Researcher: The target is the constitutive methylated-DNA--protein-cysteine methyltransferase, a DNA repair protein from Eubacteriales.

Its sequence is: MSNITFDMPIDRTVTVITDGRNITNIVFDMNIPDCPDPICEKAKEQFLAYFDGRLKKFSLPYDISGIGTPFFRSILTAVQKIPYGERVTYMQAAEMAGSKAVRACGSALKRNPLPILIPCHRIVPASGGIGCYMGTQGIDIKKFLLETEEKYK

The starting minibinder, 69 residues long, is: GMSPGRRAWVDAQFIEMVRDTMEESPTLEEALRGIMEIVKAFDPEDREYYARLALRVIVEFLRERARRQ

Folding the sequences together gives this model.
């Protein structure tokens, strides 16, 4: 296991965790000592560029084919298709995955192990506003990501 | 077929998703429809196992809710 932590432009940190081959987790506000590999270093470079609006598409290794339930993977696969600077509703995201279960879709999204890389922040309520992100504690992160993408799209 | 270690990890996530769906759905009917979609996404050979697991989780959830008043 390798890992690297770095600052967001808001008062939050990001930790990227790898297994030496793939990024396995992205976690906000995890305070552990760095133990980086080359994937960690590349991830830090790309995330910092993304936060600055200089990068719109990641080229980092990850693999969701073996994680969670098949329903969970179908939701994350659909989310991967939402382009930079675009937004969809929770119902649209569920429909993209072939589902009418909007609440189950929401449960899958809050358990996304690879936020930002799998862009669940691009899914918003039909009623307007931001909605939740990683539970209720990540709303400022979601707002920052959406505002950054809107500014630089 | 899943390996035993992968099944344990998948079961834990499944339980969490069932509980979230029960908590967040406006009606029991909507919760059950969503849970059945999660179950149906499994290969046919695994569906009975996950349907039974879902039932246990739902019953436990409802018992907990009743005790909280």
């Amino acid at each position: 296991m390798s890992n690297i932590t770095f600052d967001m432009p808001i008062d939050r940190t990001v930790t990227v965790i790898t297994d030496g081959r793939n990024i396995t987790n992205i976690v906000f506000d995890m305070n552990i000592p760095d133990c980086p590999d080359p994937i960690c270093e590349k991830a830090k470079e790309q995330f910092l560029a993304y936060f600055d609006g200089r990068l719109k598409k990641f080229s980092l290794p990850y693999d969701i084919s073996g994680i969670g339930t098949p329903f969970f993977r179908s939701i994350l696969t659909a989310v991967q298709k939402i382009p930079y600077g675009e937004r969809v509703t929770y119902m649209q995201a569920a429909e993209m995955a072939g589902s009418k279960a909007v609440r189950a879709c929401g449960s899958a999204l809050k358990r996304n192990p690879l936020p930002i890389l799998i862009p669940c922040h691009r899914i918003v309520p039909a009623s307007g506003g931001i909605g939740c992100y990683m539970g209720t504690q990540g709303i400022d992160i979601k707002k920052f990501l959406l505002e950054t993408e809107e500014k630089y799209k | 077929g899943m390996s035993p270690g992968r099944r344990a990890w998948v079961d834990a996530q499944f339980i969490e998703m069932v509980r979230d769906t029960m908590e967040e759905s406006p009606t029991l009917e909507e919760a059950l429809r969503g849970i059945m979609e999660i179950v149906k996404a499994f290969d046919p050979e695994d569906r009975e196992y996950y349907a039974r697991l879902a039932l246990r989780v739902i019953v436990e959830f409802l018992r907990e809710r009743a005790r909280r008043q």

Which site does it address?

Modeller: The site comprises the target's loop around Gly66 to Thr69, helical residues Pro70 to Arg73, the Ser99 to Ala101 loop, and a helical face from Arg103 to Arg111. The binder approaches with its first two helices. All structures and binding outcomes here are predictions, with no measurements behind them.

Researcher: Trial 1 is p.Gln13Met. In binder helix 1, Gln13 rests against target Gly68 and Phe72 and hydrogen-bonds to the Thr69 backbone. What happens?

Modeller: The variant is predicted to bind far more tightly and becomes the baseline, the design that later mutations build on and are compared with. Met13 keeps the Gly68 and Phe72 contacts without the hydrogen bond. A flexible, nonpolar side chain probably suits that aromatic neighbour better than an amide.

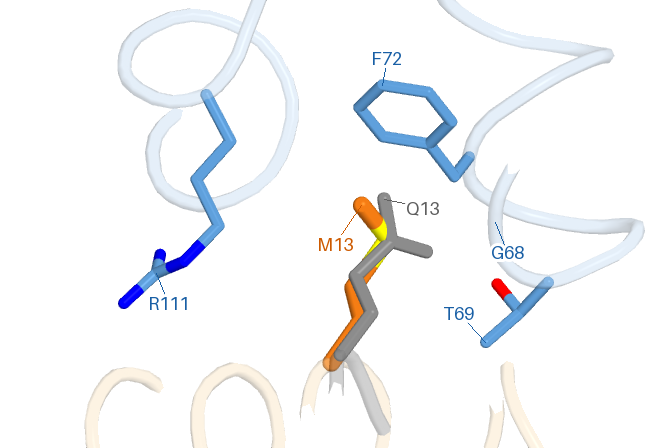
Binder mutation p.Gln13Met is shown with the old side chain gray, the new one orange, and target Gly68, Thr69, Phe72 and Arg111 blue. The close-ups each come from a single predicted structure, whose polar contacts are dashed; the description keeps to bonds found in a majority of the models.

Researcher: Trial 2 is p.Arg7Tyr/p.Ile38Gly. Arg7 in helix 1 has no lasting target contact, while Ile38 in helix 2 meets target Phe71 and Ala104.

Modeller: It underperforms badly in silico, and the binder cannot be placed reliably. Glycine removes hydrophobic bulk and may loosen the helix, though Tyr7 could contribute.

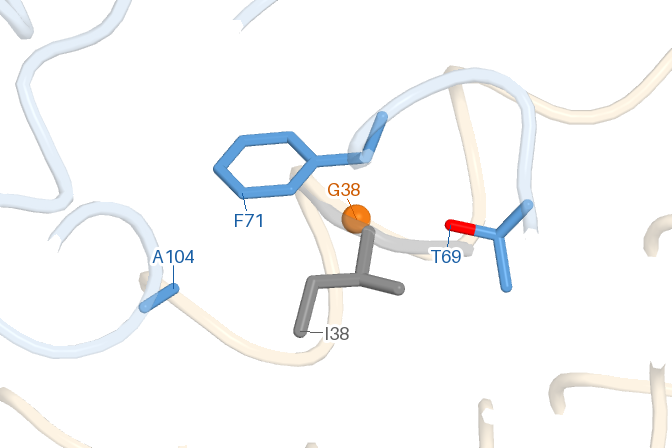
Overlaid on the earlier pose, p.Ile38Gly appears with target Thr69, Phe71 and Ala104.

Researcher: What about trial 3, p.Phe14Ser? This helix 1 ring lies against target Thr69.

Modeller: That is a much poorer predicted binder, with no dependable bound arrangement. The ring probably covers Thr69, and perhaps supports the binder's fold, as a small polar serine cannot.

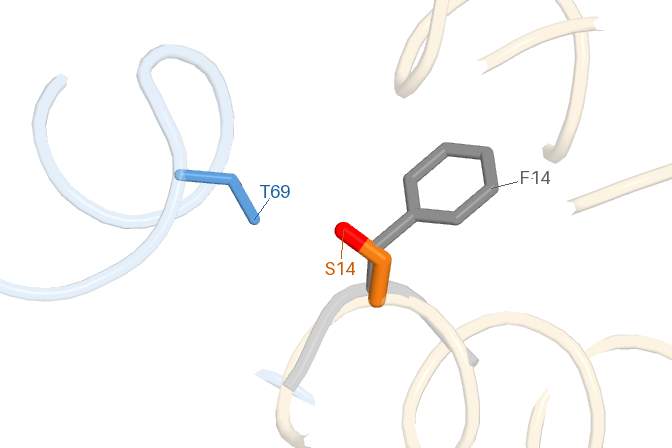
The p.Phe14Ser mutation is drawn beside target Thr69.

Researcher: Trial 4 is p.Thr21Val/p.Asp43Glu/p.Tyr49Arg. Thr21 in helix 1 grazes target Ala104. Binder Asp43, in a loop, and Tyr49, in helix 3, lack consistent target contacts.

Modeller: This outperforms the baseline in silico, and all three mutations carry forward. Val21 settles against Ala104, while Glu43 and Arg49 stay unengaged. Swapping a hydroxyl for a methyl beside alanine plausibly helps, but that change is not isolated.

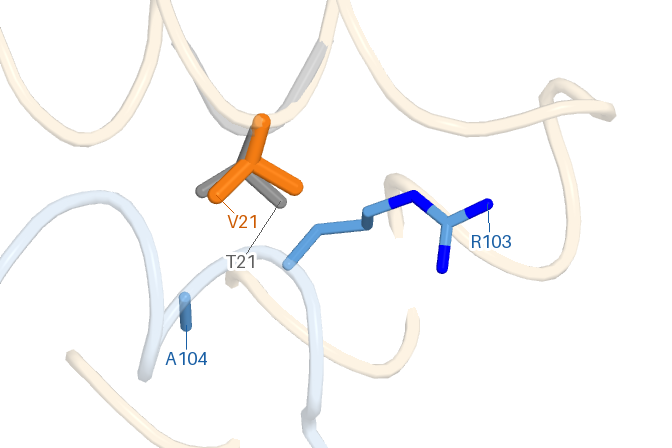
Target Arg103 and Ala104 accompany p.Thr21Val.

Researcher: Trial 5 makes p.Met13Ser/p.Asp20Asn in helix 1. Met13 contacts target Gly68 and Phe72. Asp20 touches and hydrogen-bonds to target Ser107 and forms salt bridges with Lys110 and Arg111.

Modeller: The pair is predicted to bind far more weakly, leaving the new contacts uncertain. Losing nonpolar surface, negative charge or both could be responsible.

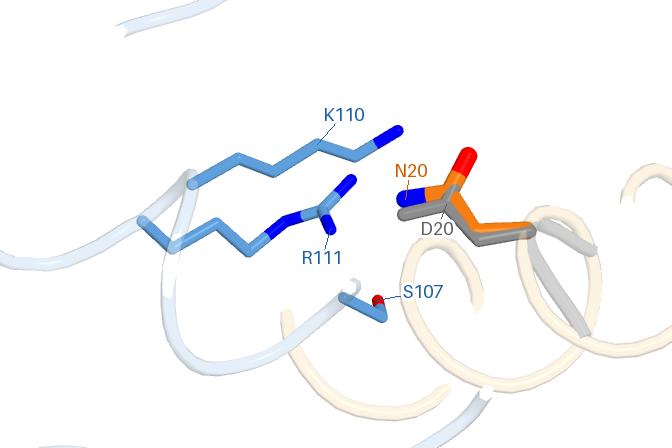
On the earlier pose, p.Asp20Asn is overlaid near target Ser107, Lys110 and Arg111.

Researcher: How does trial 6 fare, with p.Glu37Val/p.Ile38Val in helix 2? Glu37 lies against target Ser99 and Ala101, hydrogen-bonding to Ser99 and the Lys100 backbone. Ile38 meets target Phe71 and Ala104.

Modeller: It is a far poorer predicted binder, with no convincing placement. Valine's side chain cannot supply those hydrogen bonds and is shorter than isoleucine's, so either substitution may hurt.

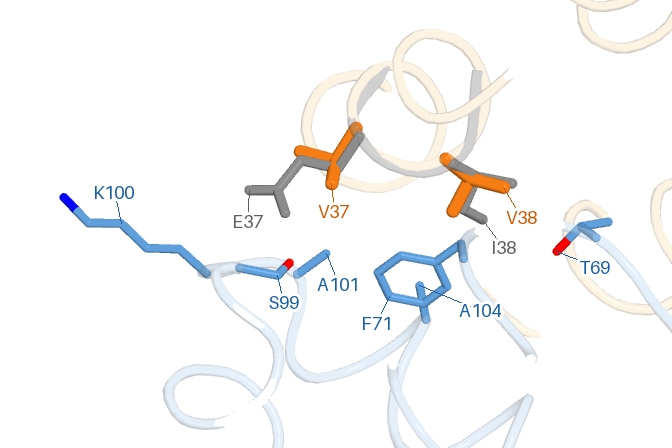
The p.Glu37Val/p.Ile38Val pair appears with target Thr69, Phe71, Ser99, Lys100, Ala101 and Ala104.

Researcher: Trial 7 is p.Glu16Val/p.Asp20Asn/p.Glu37Trp. Glu16 in helix 1 forms a salt bridge with target Arg111, Asp20 pairs with Lys110 and Arg111, and Glu37 holds the target's Ser99 loop.

Modeller: In silico it underperforms heavily, and its position is unresolved. Removing three acids probably spoils the match to this basic surface, although their separate effects are unknown.

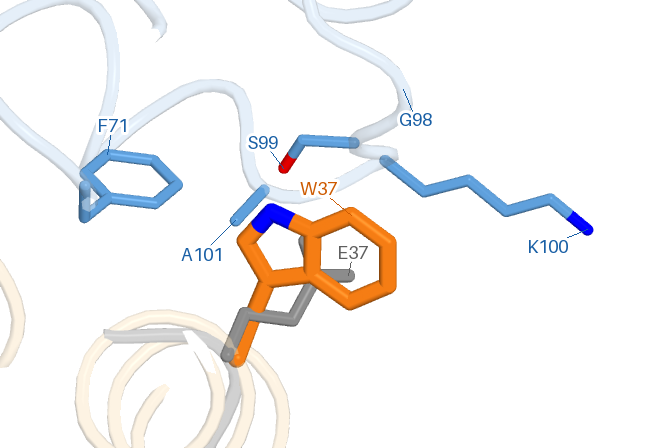
Superimposed on the earlier pose, p.Glu37Trp is shown with target Phe71 and Gly98 to Ala101.

Researcher: Trial 8 is p.Trp9Arg/p.Arg33Ala. Trp9 in helix 1 touches target Ile67 and Gly68 in the starting design, but in the baseline neither it nor helix 2's Arg33 keeps a target contact.

Modeller: The result is a better predicted binder and becomes the baseline. Neither new residue engages the target consistently, so the contacts do not explain the gain.

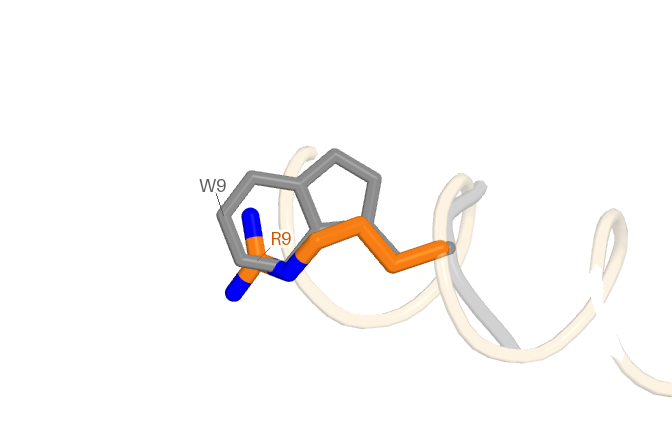
The p.Trp9Arg mutation has no target residue near enough to draw.

Researcher: And trial 9, p.Ser25Arg/p.Glu30Pro? Loop residue Ser25 and helix 2's Glu30 only brush target Arg103 in the baseline.

Modeller: Predicted binding is much weaker, without a trustworthy complex. Proline may disrupt helix 2, or Arg25 may repel Arg103.

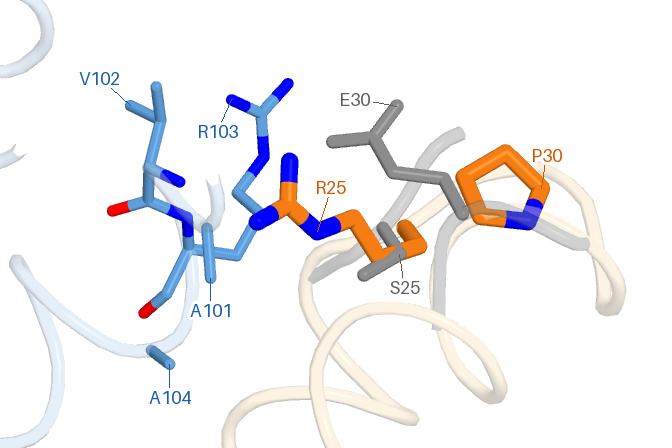
The p.Ser25Arg/p.Glu30Pro pair is laid onto the earlier pose beside target Ala101 to Ala104.

Researcher: Trial 10 is p.Ala41Ile. This helix 2 alanine sits against target Pro70 and Phe71.

Modeller: It underperforms by a wide margin in silico and cannot be positioned with confidence. The likely reason is crowding, with a branched side chain entering a space suited to a methyl group.

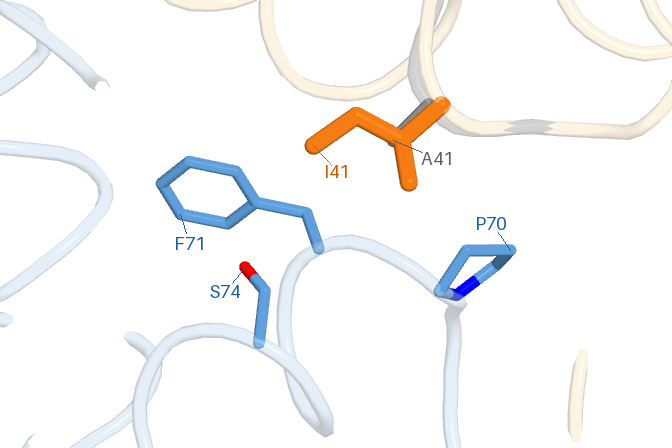
Target Pro70, Phe71 and Ser74 are drawn around p.Ala41Ile.

Researcher: Trial 11 combines p.Met13Ala/p.Ala41Val/p.Phe42Leu. Met13 meets target Gly68 and Phe72, Ala41 meets Pro70 and Phe71, and the binder's loop residue Phe42 covers Thr69 and Pro70.

Modeller: This is a much poorer predicted binder with no clear docking arrangement. Valine may crowd position 41, while the other mutations may leave gaps. None can be singled out.

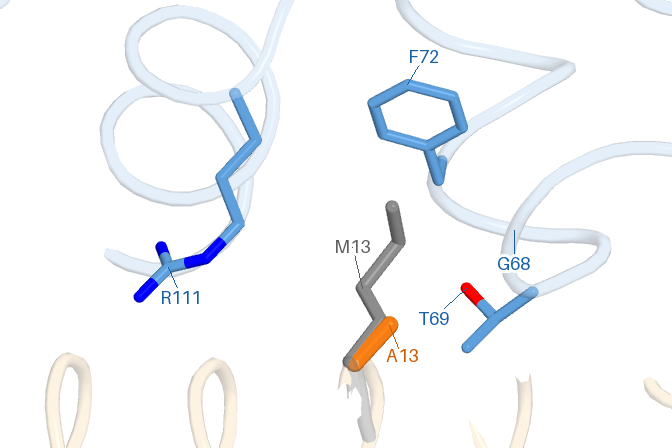
An overlay on the earlier pose shows p.Met13Ala with target Gly68, Thr69, Phe72 and Arg111.

Researcher: What does trial 12, p.Glu37Pro, do? It replaces the glutamate that hydrogen-bonds to target Ser99 and the Lys100 backbone.

Modeller: The variant is predicted to bind far more weakly, and its contacts cannot be assigned. Proline both removes the carboxylate and tends to distort helices, so even this single mutation has two plausible explanations.

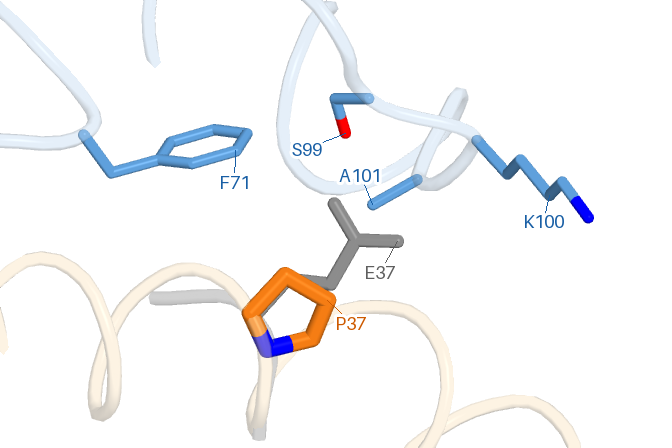
Placed on the earlier pose, p.Glu37Pro appears with target Phe71, Ser99, Lys100 and Ala101.

Researcher: Trial 13, p.Met13Gln, restores the starting residue where methionine contacts target Gly68 and Phe72.

Modeller: It underperforms the baseline in silico. Gln13 keeps both contacts and regains its hydrogen bond to the target's Thr69 backbone. That bond may not repay the cost of taking an amide out of water.

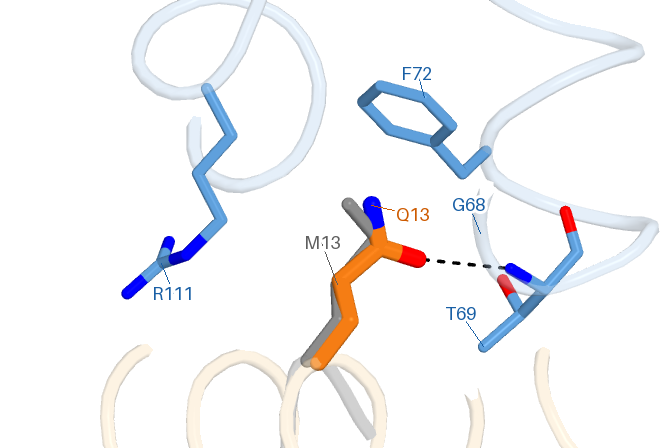
The p.Met13Gln mutation is shown with target Gly68, Thr69, Phe72 and Arg111.

Researcher: Trial 14 is p.Met17Ser/p.Glu24Asp, both in helix 1. Met17 lies against target Phe71, Ser107 and Ala108. Glu24 pairs with target Lys110, and its backbone hydrogen-bonds to Arg103.

Modeller: Binding is predicted to be much weaker. Ser17 has no stable target contact, and binder Val10 loses target Gly68. Asp24 keeps the salt bridge and hydrogen-bonds to Ser107 instead of Arg103. Lost methionine packing seems the likelier cause, though it is not isolated.

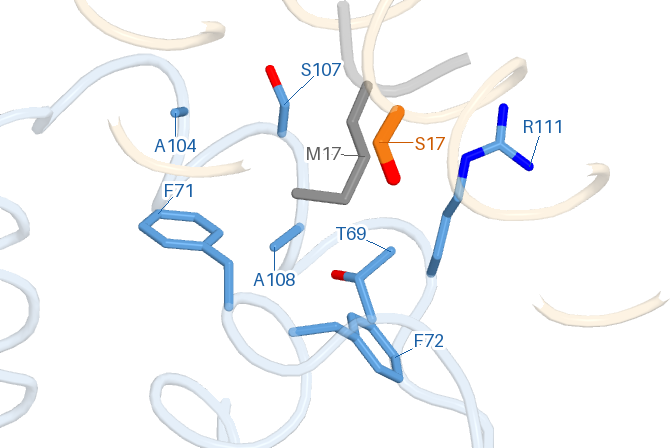
The view of p.Met17Ser includes target Phe71, Phe72, Ser107 and Ala108.

Researcher: Trial 15 brings p.Phe14Leu/p.Pro26Ile/p.Ala41Leu. Phe14 touches target Thr69, loop residue Pro26 skims Arg103, and Ala41 faces Pro70 and Phe71.

Modeller: The combination underperforms severely in silico, with no credible placement. Leu41 may be too bulky, as isoleucine seems to be, but losing the aromatic ring or the loop's proline could also matter.

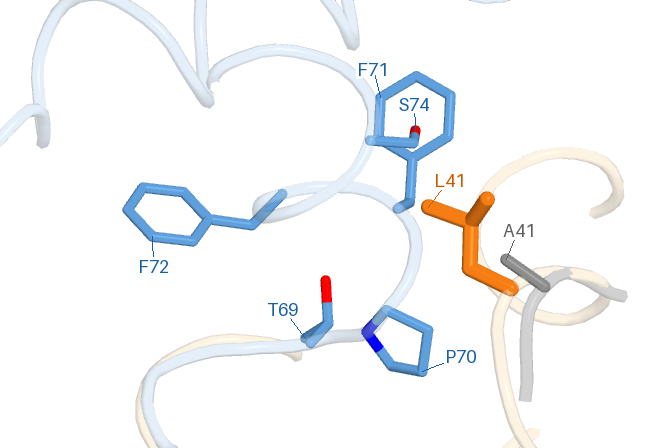
The earlier pose carries an overlay of p.Ala41Leu near target Thr69 to Phe72 and Ser74.

Researcher: Trial 16 changes helix 1 with p.Arg6Leu/p.Met17Val/p.Val21Leu. Arg6 touches target Gly66 and hydrogen-bonds to its backbone, near the similarly charged Arg73. Met17 meets target Phe71, Ser107 and Ala108, and Val21 meets Ala104.

Modeller: That gives a far poorer predicted binder. Leu6 scarcely reaches Gly66, Val17 contacts target Arg111 instead, and Leu21 touches Arg103 as well as Ala104. Binder Met13 and Pro26 gain packing against Arg111 and Arg103 respectively, while Asp20 and Glu37 lose theirs against Ser107 and Ser99. The new contacts apparently cannot replace the old fit.

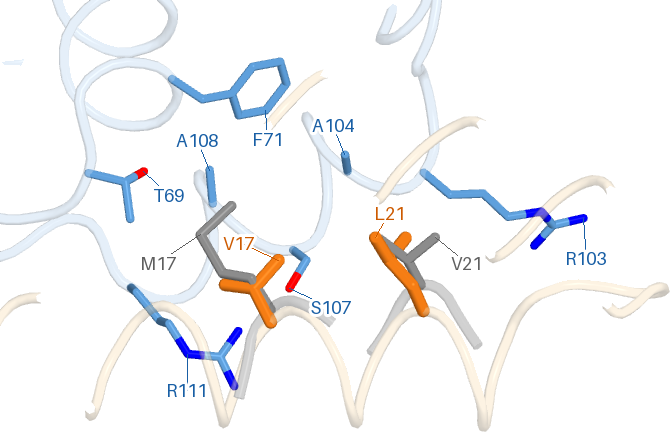
The p.Met17Val/p.Val21Leu pair appears with target Phe71, Arg103, Ala104, Ser107, Ala108 and Arg111.

Researcher: What about trial 17, p.Arg6Tyr/p.Glu16Lys/p.Asp20Pro? Arg6 holds target Gly66, Glu16 pairs with Arg111, and Asp20 engages Ser107, Lys110 and Arg111.

Modeller: It is predicted to bind much more weakly, in no well-defined orientation. Lys16 may repel Arg111 and Pro20 may kink helix 1, while tyrosine's share is unclear.

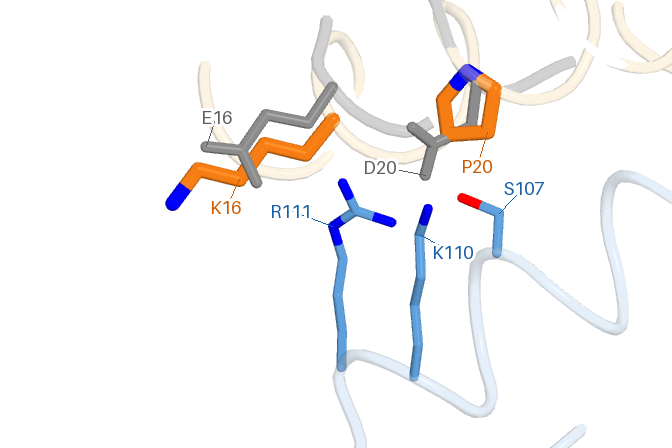
Overlaid on the earlier pose, p.Glu16Lys/p.Asp20Pro is drawn with target Ser107, Lys110 and Arg111.

Researcher: Trial 18 is p.Arg6Asn/p.Val10His/p.Glu24Trp, all in helix 1. Arg6 contacts target Gly66, Val10 rests on Gly68 and Thr69, and Glu24 engages Arg103 and Lys110.

Modeller: This underperforms in silico. Asn6 lets go of the target, and His10 keeps only Gly68. Trp24 retains the backbone hydrogen bond to Arg103 and spreads over target Gly106, Ser107 and Lys110, while binder Met13 gains Arg111. The added packing probably fails to offset the lost salt bridge and loop contacts.

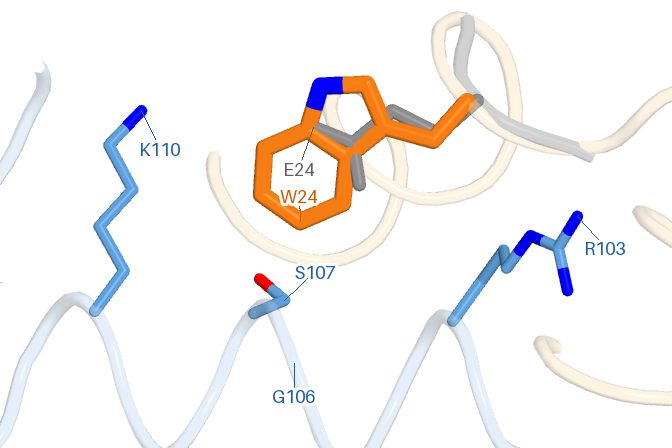
Target Arg103, Gly106, Ser107 and Lys110 accompany p.Glu24Trp.

Researcher: Trial 19 is p.Glu37Thr/p.Ala41Ser. Glu37 holds the target's Ser99 to Ala101 loop, and Ala41 touches Pro70 and Phe71.

Modeller: The variant is a much poorer predicted binder. Thr37 touches Phe71 and Ala101 but lacks the loop hydrogen bonds. Ser41 keeps alanine's contacts and adds a hydrogen bond to the Phe71 backbone. Threonine may be too short, or burying serine's hydroxyl may be costly.

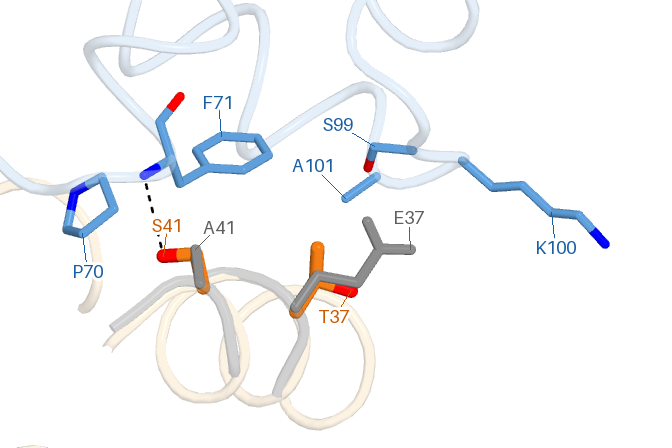
The p.Glu37Thr/p.Ala41Ser pair is shown with target Pro70, Phe71, Ser99, Lys100 and Ala101.

Researcher: Which design is best overall?

Modeller: The baseline from trial 8, carrying p.Trp9Arg/p.Gln13Met/p.Thr21Val/p.Arg33Ala/p.Asp43Glu/p.Tyr49Arg. It is predicted to bind far more tightly than the starting design, and its interface is modelled with confidence.

Its sequence is: GMSPGRRARVDAMFIEMVRDVMEESPTLEEALAGIMEIVKAFEPEDRERYARLALRVIVEFLRERARRQ

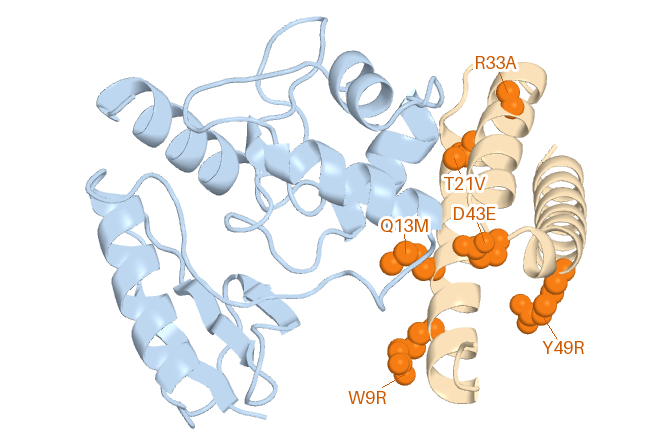
The whole final complex shows the target in pale blue, the binder in pale orange, and side chains that differ from the start as orange spheres.

Researcher: What does this target want from a binder?

Modeller: The predictions favor a nonpolar centre. Binder Val10, Met13, Phe14 and Phe42 cover the target's Gly68 to Phe72 stretch, while Met17, Val21 and Ile38 cover the patch around Phe71, Ala104 and Ala108. Single mutations give the clearest preferences: methionine over glutamine at 13, phenylalanine over serine at 14, and small alanine over isoleucine at 41, facing target Pro70 and Phe71.

Around that centre they favor acids, with binder Glu16, Asp20 and Glu24 facing target Lys110 and Arg111, and Glu37 reaching the Ser99 loop. Binder Arg6 adds a hydrogen bond to the target's Gly66 backbone. Support for these choices comes mostly from combined mutations, so it is less specific.

They disfavor shrinking the central side chains, enlarging position 41, removing the interface acids, and putting proline or glycine within the contacting helices. An extra hydrogen bond or contact does not by itself make a better predicted binder.